Scientist: The starting design is a nanobody against a Bacillus ribosomal-protein-serine acetyltransferase, with both chains numbered sequentially.

Target: MTFQHRIGNIGYWIGEDAQGQGIVTKTVKCMTFAFAPEVDGFEIFCPVGHVRSERVAMKAGFQLDPNYQPKPAAAFLLKRYIRKLNH

Nanobody: QVQLVESGGGLVQPGGSLRLSCAASGFTISTSLMGWFRQDPGKEREFVAALQGLVGVIAYADSVKGRFTISRDNAKNTLYLQMNNPKPEDTAVYYCARRVVTDTNGVLTTETYWGQGTQVTVSS

Backbone model:
Amino acid sequence: MTFQHRIGNIGYWIGEDAQGQGIVTKTVKCMTFAFAPEVDGFEIFCPVGHVRSERVAMKAGFQLDPNYQPKPAAAFLLKRYIRKLNH
Amino acid sequence: QVQLVESGGGLVQPGGSLRLSCAASGFTISTSLMGWFRQDPGKEREFVAALQGLVGVIAYADSVKGRFTISRDNAKNTLYLQMNNPKPEDTAVYYCARRVVTDTNGVLTTETYWGQGTQVTVSS
């Protein structure tokens, strides 16, 4: 029983123009590809109502985690987007 | 020639802090995909943190999120790992890394350049 769940938590800031959003999406895809050998998956937390952040996550192949329960002490209500890897 | 030289390791108390540095030469970190990894003897190398500085994308392993911060100083061509509230489980050799992702006709490949490592020991 030594299996350890290794998840990479990705954060980003999005500029106000569409070009910034596209560049961030490409970079998230690149990072997930580059670090996939060392993790079992990735997660992104998006504040509720931050459509641009959610759009980046979805375009980078992440899916909303319907079972995530926001933490009570969090400064913002969050959604969790996950991408599990098939190793 | 690409070189990565880690420094700043040592003995730290639980709840204290330590900052690791990685001096880079032969390439510019400001446009590079950089990371920190760690390894205990006899175990696999573990991802700790990554930064793509050009566009501000950062990743952390769940085990260190909220305690460790990856950052850089472009003028010094130096990557940092700020280790706050370290735990005995964080004891390891820490490695700085550069990863280069190449897209050739839709096929992605990765090349990794490693530093020599710096020991961090968190007393129990």

How does it sit?

Colleague: We have no binding data; every structure and outcome here is computed. The nanobody's CDR2 and adjoining framework form backbone hydrogen bonds with the target's strand at I7, N9 and G11. Its three CDRs and framework F37 and F47 cover a largely hydrophobic helical face, from target I23 to E38.

Scientist: The first round changes V to S at position 101 and L to I at position 108. Which way does binding move?

Colleague: Sharply down, in the prediction. These CDR3 residues originally cover target C30 and F33, and the variant has no reliable pose. Serine offers less hydrophobic surface, but the two effects aren't separated.

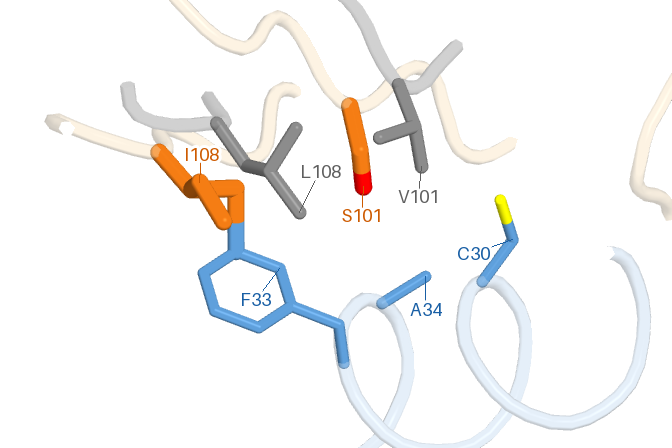
V to S at 101 and L to I at 108 near target C30, F33 and A34, with old side chains gray, new ones orange and target residues blue. Throughout, dashed lines are the polar contacts of just the one model drawn; the text goes by what most predictions agree on, which may be fewer bonds.

Scientist: Does L to I at position 108 alone outperform the running best?

Colleague: No, it is predicted to do far worse. Leucine rests against target F33, while isoleucine leaves no dependable pose. Branching next to the backbone may suit this loop poorly.

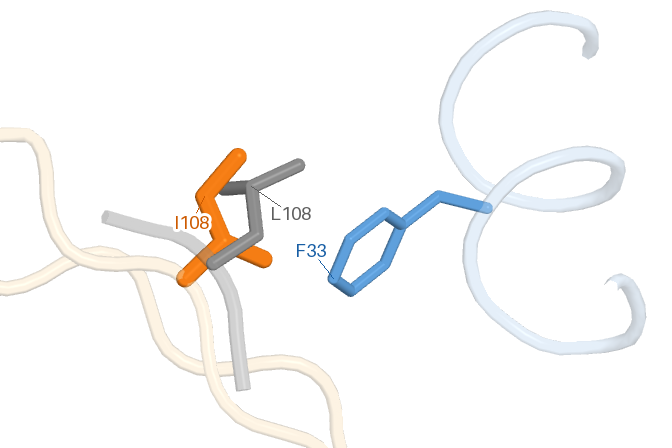
L to I at 108 beside target F33.

Scientist: Do A to M at position 50 and A to T at position 59 cost us anything?

Colleague: Yes, a large predicted loss. In CDR2, A50 meets target M31 and F35, and A59 meets target I10. The variant finds no convincing placement, perhaps because one or both sites lack room.

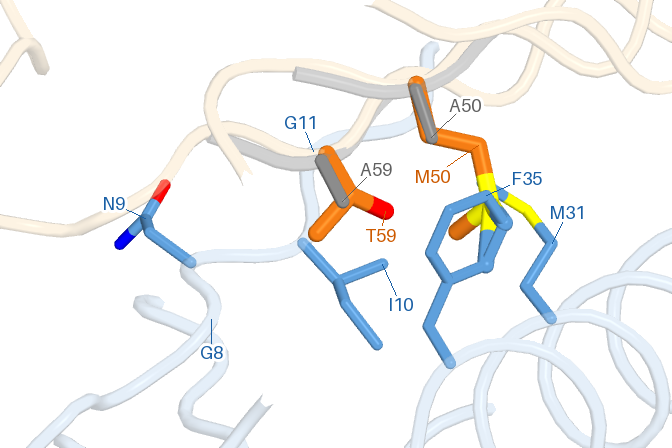
A to M at 50 and A to T at 59 near target I10, M31 and F35.

Scientist: Which direction for L to V at position 108 with T to F at position 110?

Colleague: Predicted binding deteriorates severely. Binder L108 lies on target F33, and T110 grazes F33 and A34; afterward the pose is uncertain. Valine branches like isoleucine, though the bulky phenylalanine could also matter.

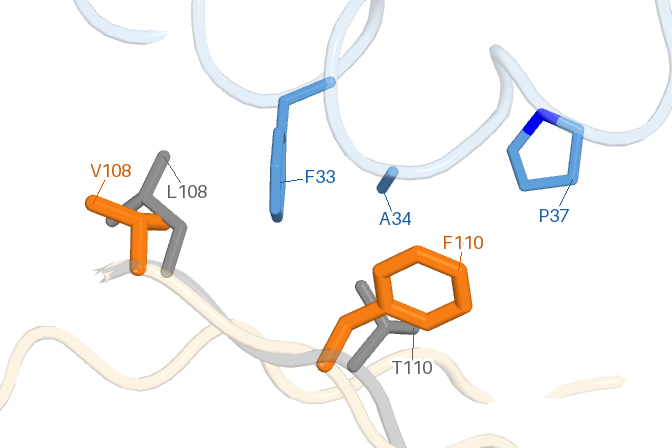
L to V at 108 and T to F at 110 near target F33 and A34.

Scientist: Does V to L at position 57 with L to R at position 108 beat the running best?

Colleague: No, it underperforms in the model. Binder L57 retains valine's contacts with target T27, V28 and M31 and adds I10, while R108 still meets target F33. These contacts don't explain the decline.

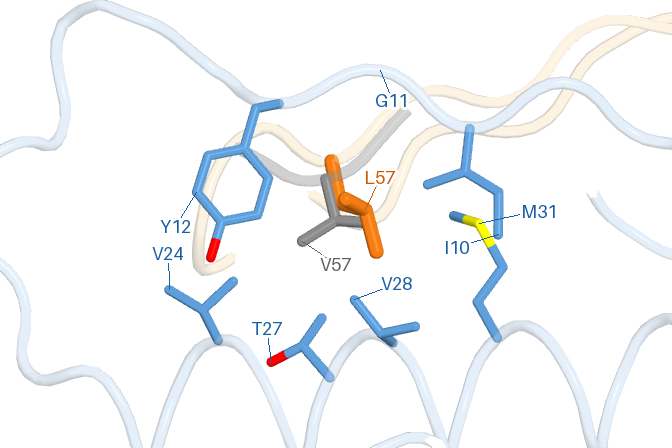
V to L at 57 among target I10, T27, V28 and M31.

Scientist: Is there a cost to I to V at position 58 with R to E at position 99?

Colleague: A heavy one is predicted, with no trustworthy pose. Originally, binder I58 bonds to target G11 through its backbone, and R99 forms a salt bridge with target E38 and a hydrogen bond to A34's backbone. Glutamate would face a like charge, a plausible but unisolated cause.

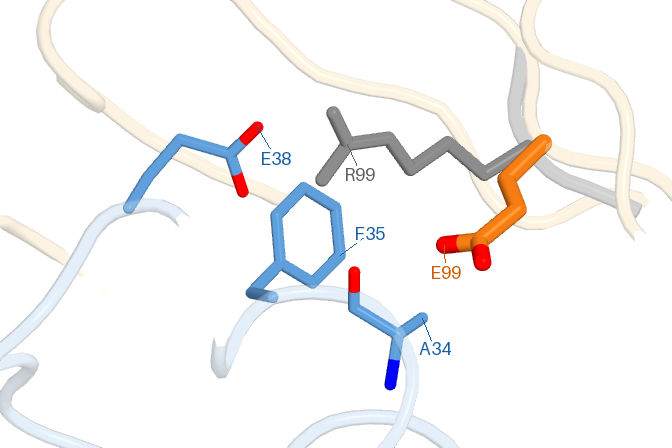
R to E at 99 near target A34, F35 and E38, with the variant overlaid on the earlier pose.

Scientist: Where do V to L at position 101 and L to F at position 108 take binding?

Colleague: Far downward, as modelled. The original pair covers target C30 and F33, but the larger pair has no reliable placement. They may crowd each other despite staying hydrophobic.

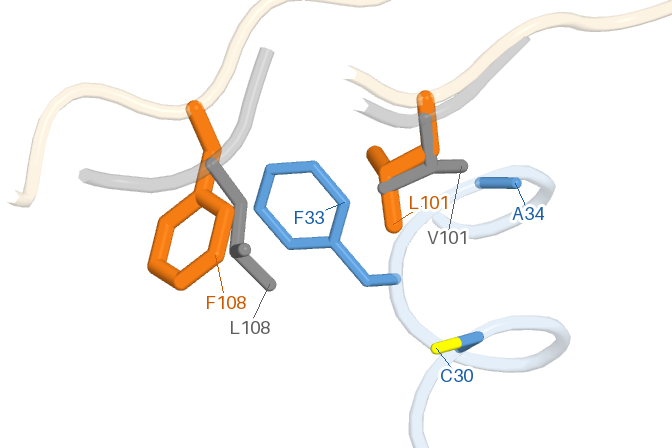
V to L at 101 and L to F at 108 near target C30, F33 and A34.

Scientist: Does L to I at position 51 with G to F at position 56 outperform the running best?

Colleague: Yes, in the prediction, and both are carried forward. Binder position 51 only brushes target M31 either way. Where glycine hardly reaches the strand, F56 lies against target W13 and forms a backbone hydrogen bond with it. That suggests an aromatic benefit, though neither mutation is isolated.

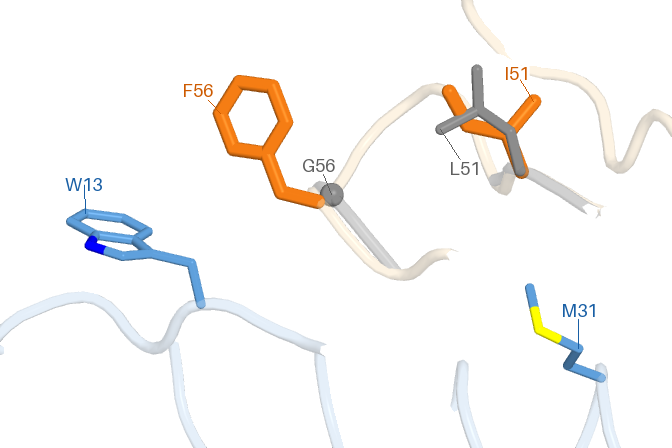
L to I at 51 and G to F at 56 near target M31 and W13.

Scientist: Do F to Y at position 56 and L to P at position 108 cost anything?

Colleague: Yes, predicted binding falls. Binder Y56 keeps the backbone bond to target W13 but loses the packing, while P108 still touches target F33. The lost packing or proline's rigidity could be responsible.

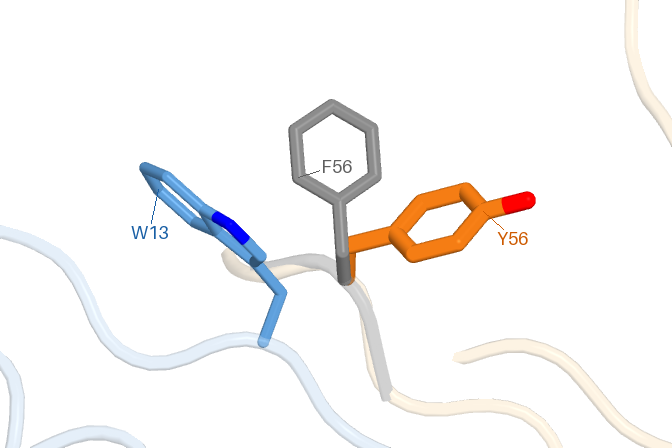
F to Y at 56 beside target W13.

Scientist: Which direction for F to G at position 56 with I to W at position 58?

Colleague: Upward, in the model, making this the running best. Binder G56 keeps the backbone bond to target W13. W58 preserves isoleucine's backbone bond to target G11 and adds packing across G11, Y12 and W13. Its broad ring seems to take over and extend phenylalanine's role.

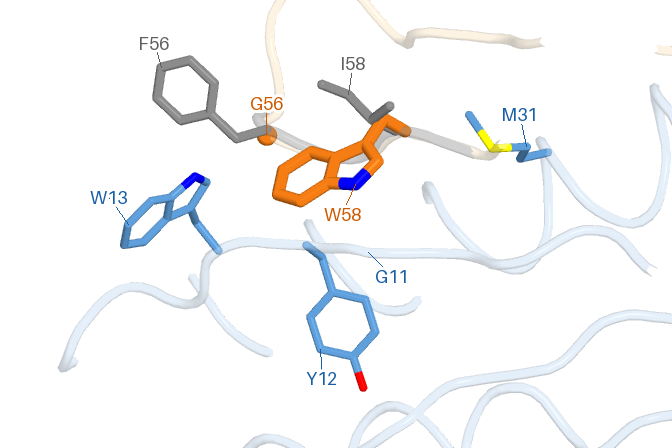
F to G at 56 and I to W at 58 near target G11, Y12 and W13.

Scientist: Is V to L at position 101 with T to L at position 110 better than the running best?

Colleague: No, it is predicted to underperform. Binder L101 still covers target C30 and F33. Position 110, now touching target F33 and A34 as threonine, keeps only A34 as leucine, and binder W58 loses target W13. The extra bulk may shift the fit.

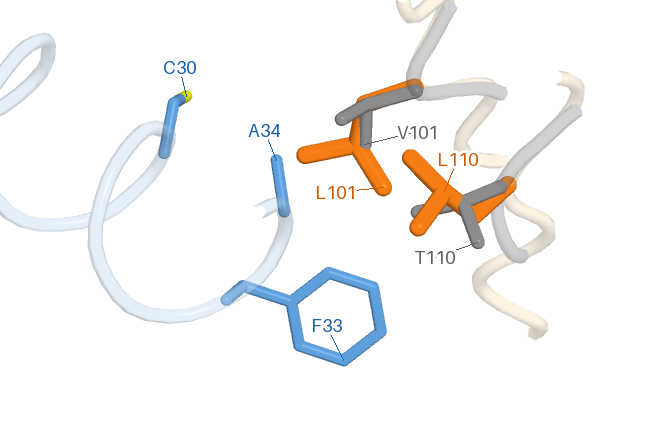
V to L at 101 and T to L at 110 near target C30, F33 and A34.

Scientist: Do we pay for W to R at position 58 with T to S at position 109?

Colleague: Yes, predicted binding drops steeply. Binder R58 keeps the backbone bond to target G11 but loses tryptophan's packing, and binder G56's bond to target W13 disappears. CDR3 position 109 only skims target F33 either way, so losing the ring is the likelier cause.

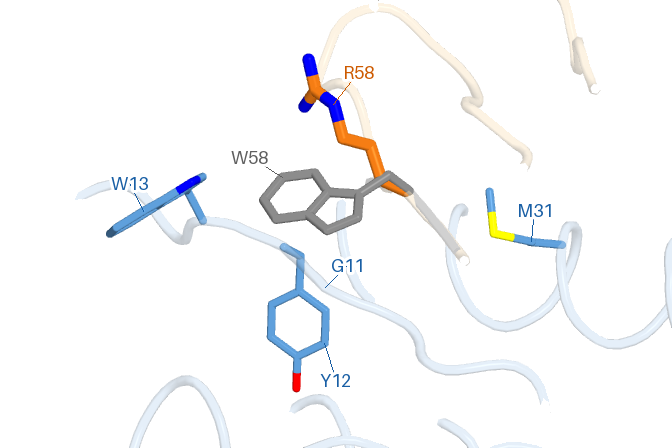
W to R at 58 near target G11, Y12 and W13.

Scientist: How does binding move with L to I at position 33 and R to Q at position 99?

Colleague: It deteriorates in the prediction. In CDR1, I33 adds target C30 and M31 to leucine's contact with F35. Binder Q99 still rests on target A34 and F35 but loses the A34 hydrogen bond and E38 salt bridge, which may outweigh the added packing.

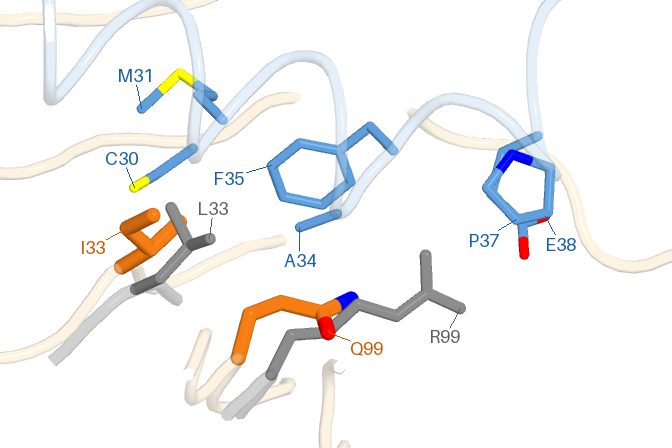
L to I at 33 and R to Q at 99 near target C30, M31, F35 and E38.

Scientist: Does I to Y at position 51 with A to P at position 59 surpass the running best?

Colleague: No, it is modelled as far worse, without a dependable pose. Binder I51 scarcely meets target M31, while A59 sits on target I10. Proline could distort the paired strand, or tyrosine could disturb CDR2.

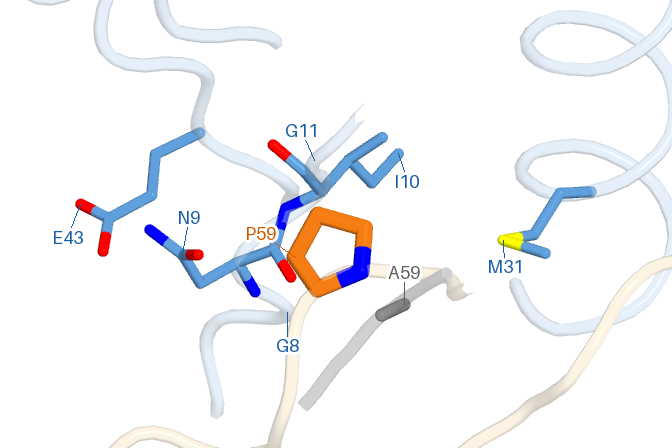
A to P at 59 near target N9, I10 and G11, with the variant overlaid on the earlier pose.

Scientist: Any cost from I to S at position 51 with L to R at position 108?

Colleague: No, predicted binding roughly holds, and the running best stays. Binder S51 remains peripheral to target M31, and R108 meets target F33, perhaps using its hydrocarbon stem as leucine does. Binder T110 loses its packing, while V57 gains target V24.

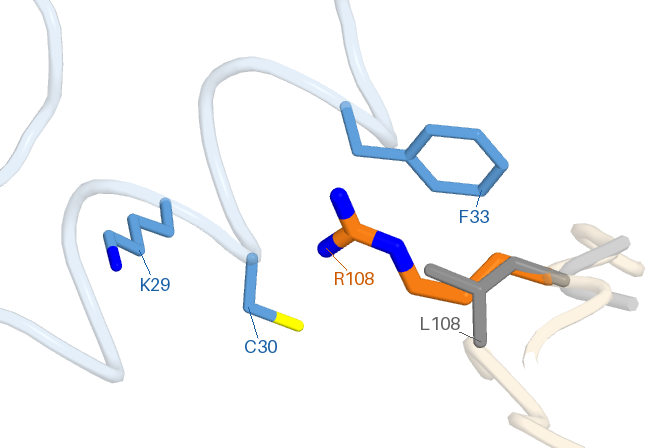
L to R at 108 near target K29, C30 and F33.

Scientist: Which way for W to L at position 58 with R to F at position 99?

Colleague: Steeply downward, by prediction. Binder L58 keeps its backbone bond but loses the packing on target G11 through W13. F99 touches target A34 and F35 without arginine's hydrogen bond or salt bridge. Either loss could matter.

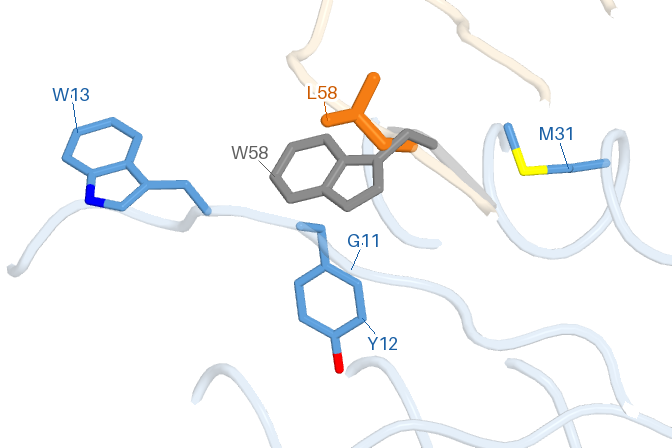
W to L at 58 near target G11, Y12 and W13.

Scientist: Does L to M at position 33 outperform the running best?

Colleague: No, it is computed to be on par and isn't kept. Methionine reaches target C30 and M31 as well as leucine's partner F35, yet the extra contact brings no clear benefit.

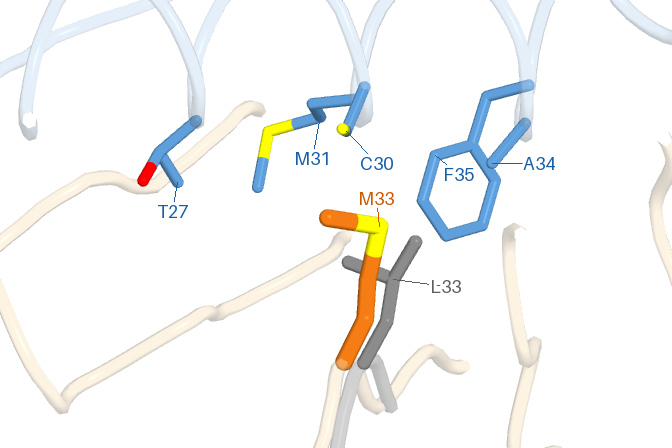
L to M at 33 near target C30, M31 and F35.

Scientist: Does R to K at position 99 cost us anything?

Colleague: No, it gains predicted binding and becomes the running best. Lysine preserves the salt bridge to target E38, the hydrogen bond to A34 and the packing on A34 and F35. Elsewhere, binder E44 gains a salt bridge with target R6, and binder L33 and A50 reach target C30 and M31, respectively. The slimmer side chain may let the surfaces settle together.

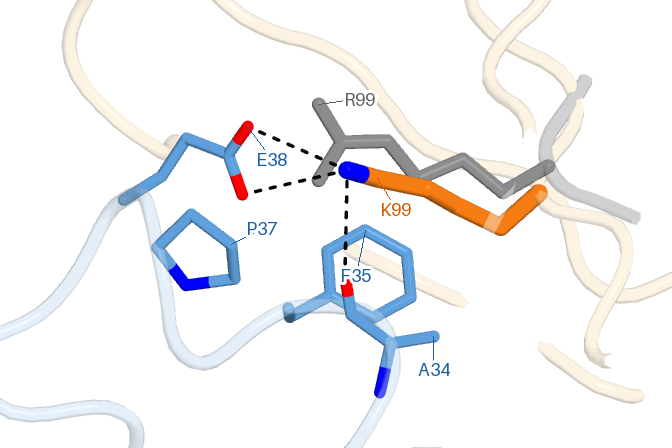
R to K at 99 near target A34, F35 and E38.

Scientist: Which direction for V to I at position 55?

Colleague: No real change is predicted, so valine stays. Both touch target I23, V24 and T27 from CDR2, and the added carbon finds no new partner.

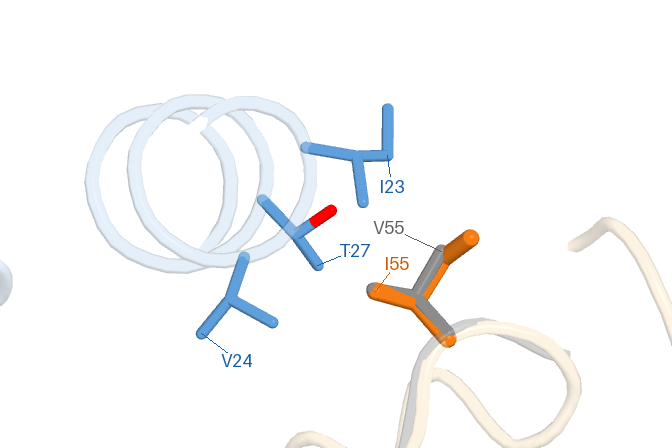
V to I at 55 near target I23, V24 and T27.

Scientist: So which design is best overall?

Colleague: The one with L to I at position 51, I to W at position 58 and R to K at position 99. It is predicted to bind far better than the start, with a confidently modelled interface.

Final sequence: QVQLVESGGGLVQPGGSLRLSCAASGFTISTSLMGWFRQDPGKEREFVAAIQGLVGVWAYADSVKGRFTISRDNAKNTLYLQMNNPKPEDTAVYYCARKVVTDTNGVLTTETYWGQGTQVTVSS

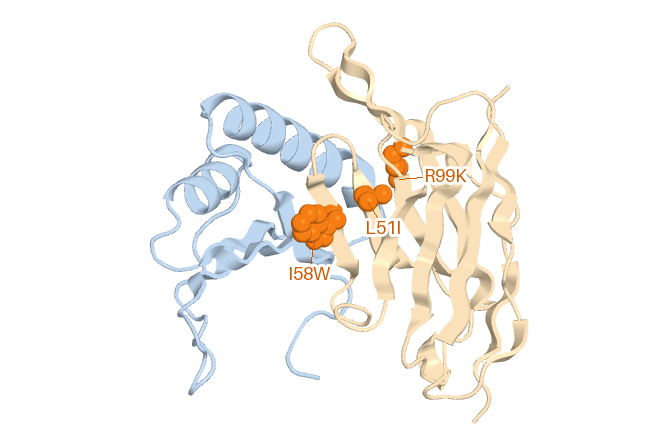
The final complex, with the target pale blue, the binder pale orange and side chains differing from the start as orange spheres.

Scientist: What does this target want from a binder?

Colleague: The predictions favor backbone pairing from binder positions 56, 58, 60 and 62 along the target's strand, with tryptophan at 58 covering target G11 through W13. They favor a positive charge at binder 99 facing target E38, with lysine ahead of arginine.

Against the helical face, the preferred design keeps hydrophobic side chains at binder 33, 37, 47, 55, 57, 101 and 108. Positions 33 and 55 allow conservative swaps, and 108 can accommodate arginine.

Isoleucine at binder 108 is disfavored on its own. Paired mutations also caution against enlarging 50, 59, 101 or 110, replacing tryptophan at 58, or removing the positive charge at 99.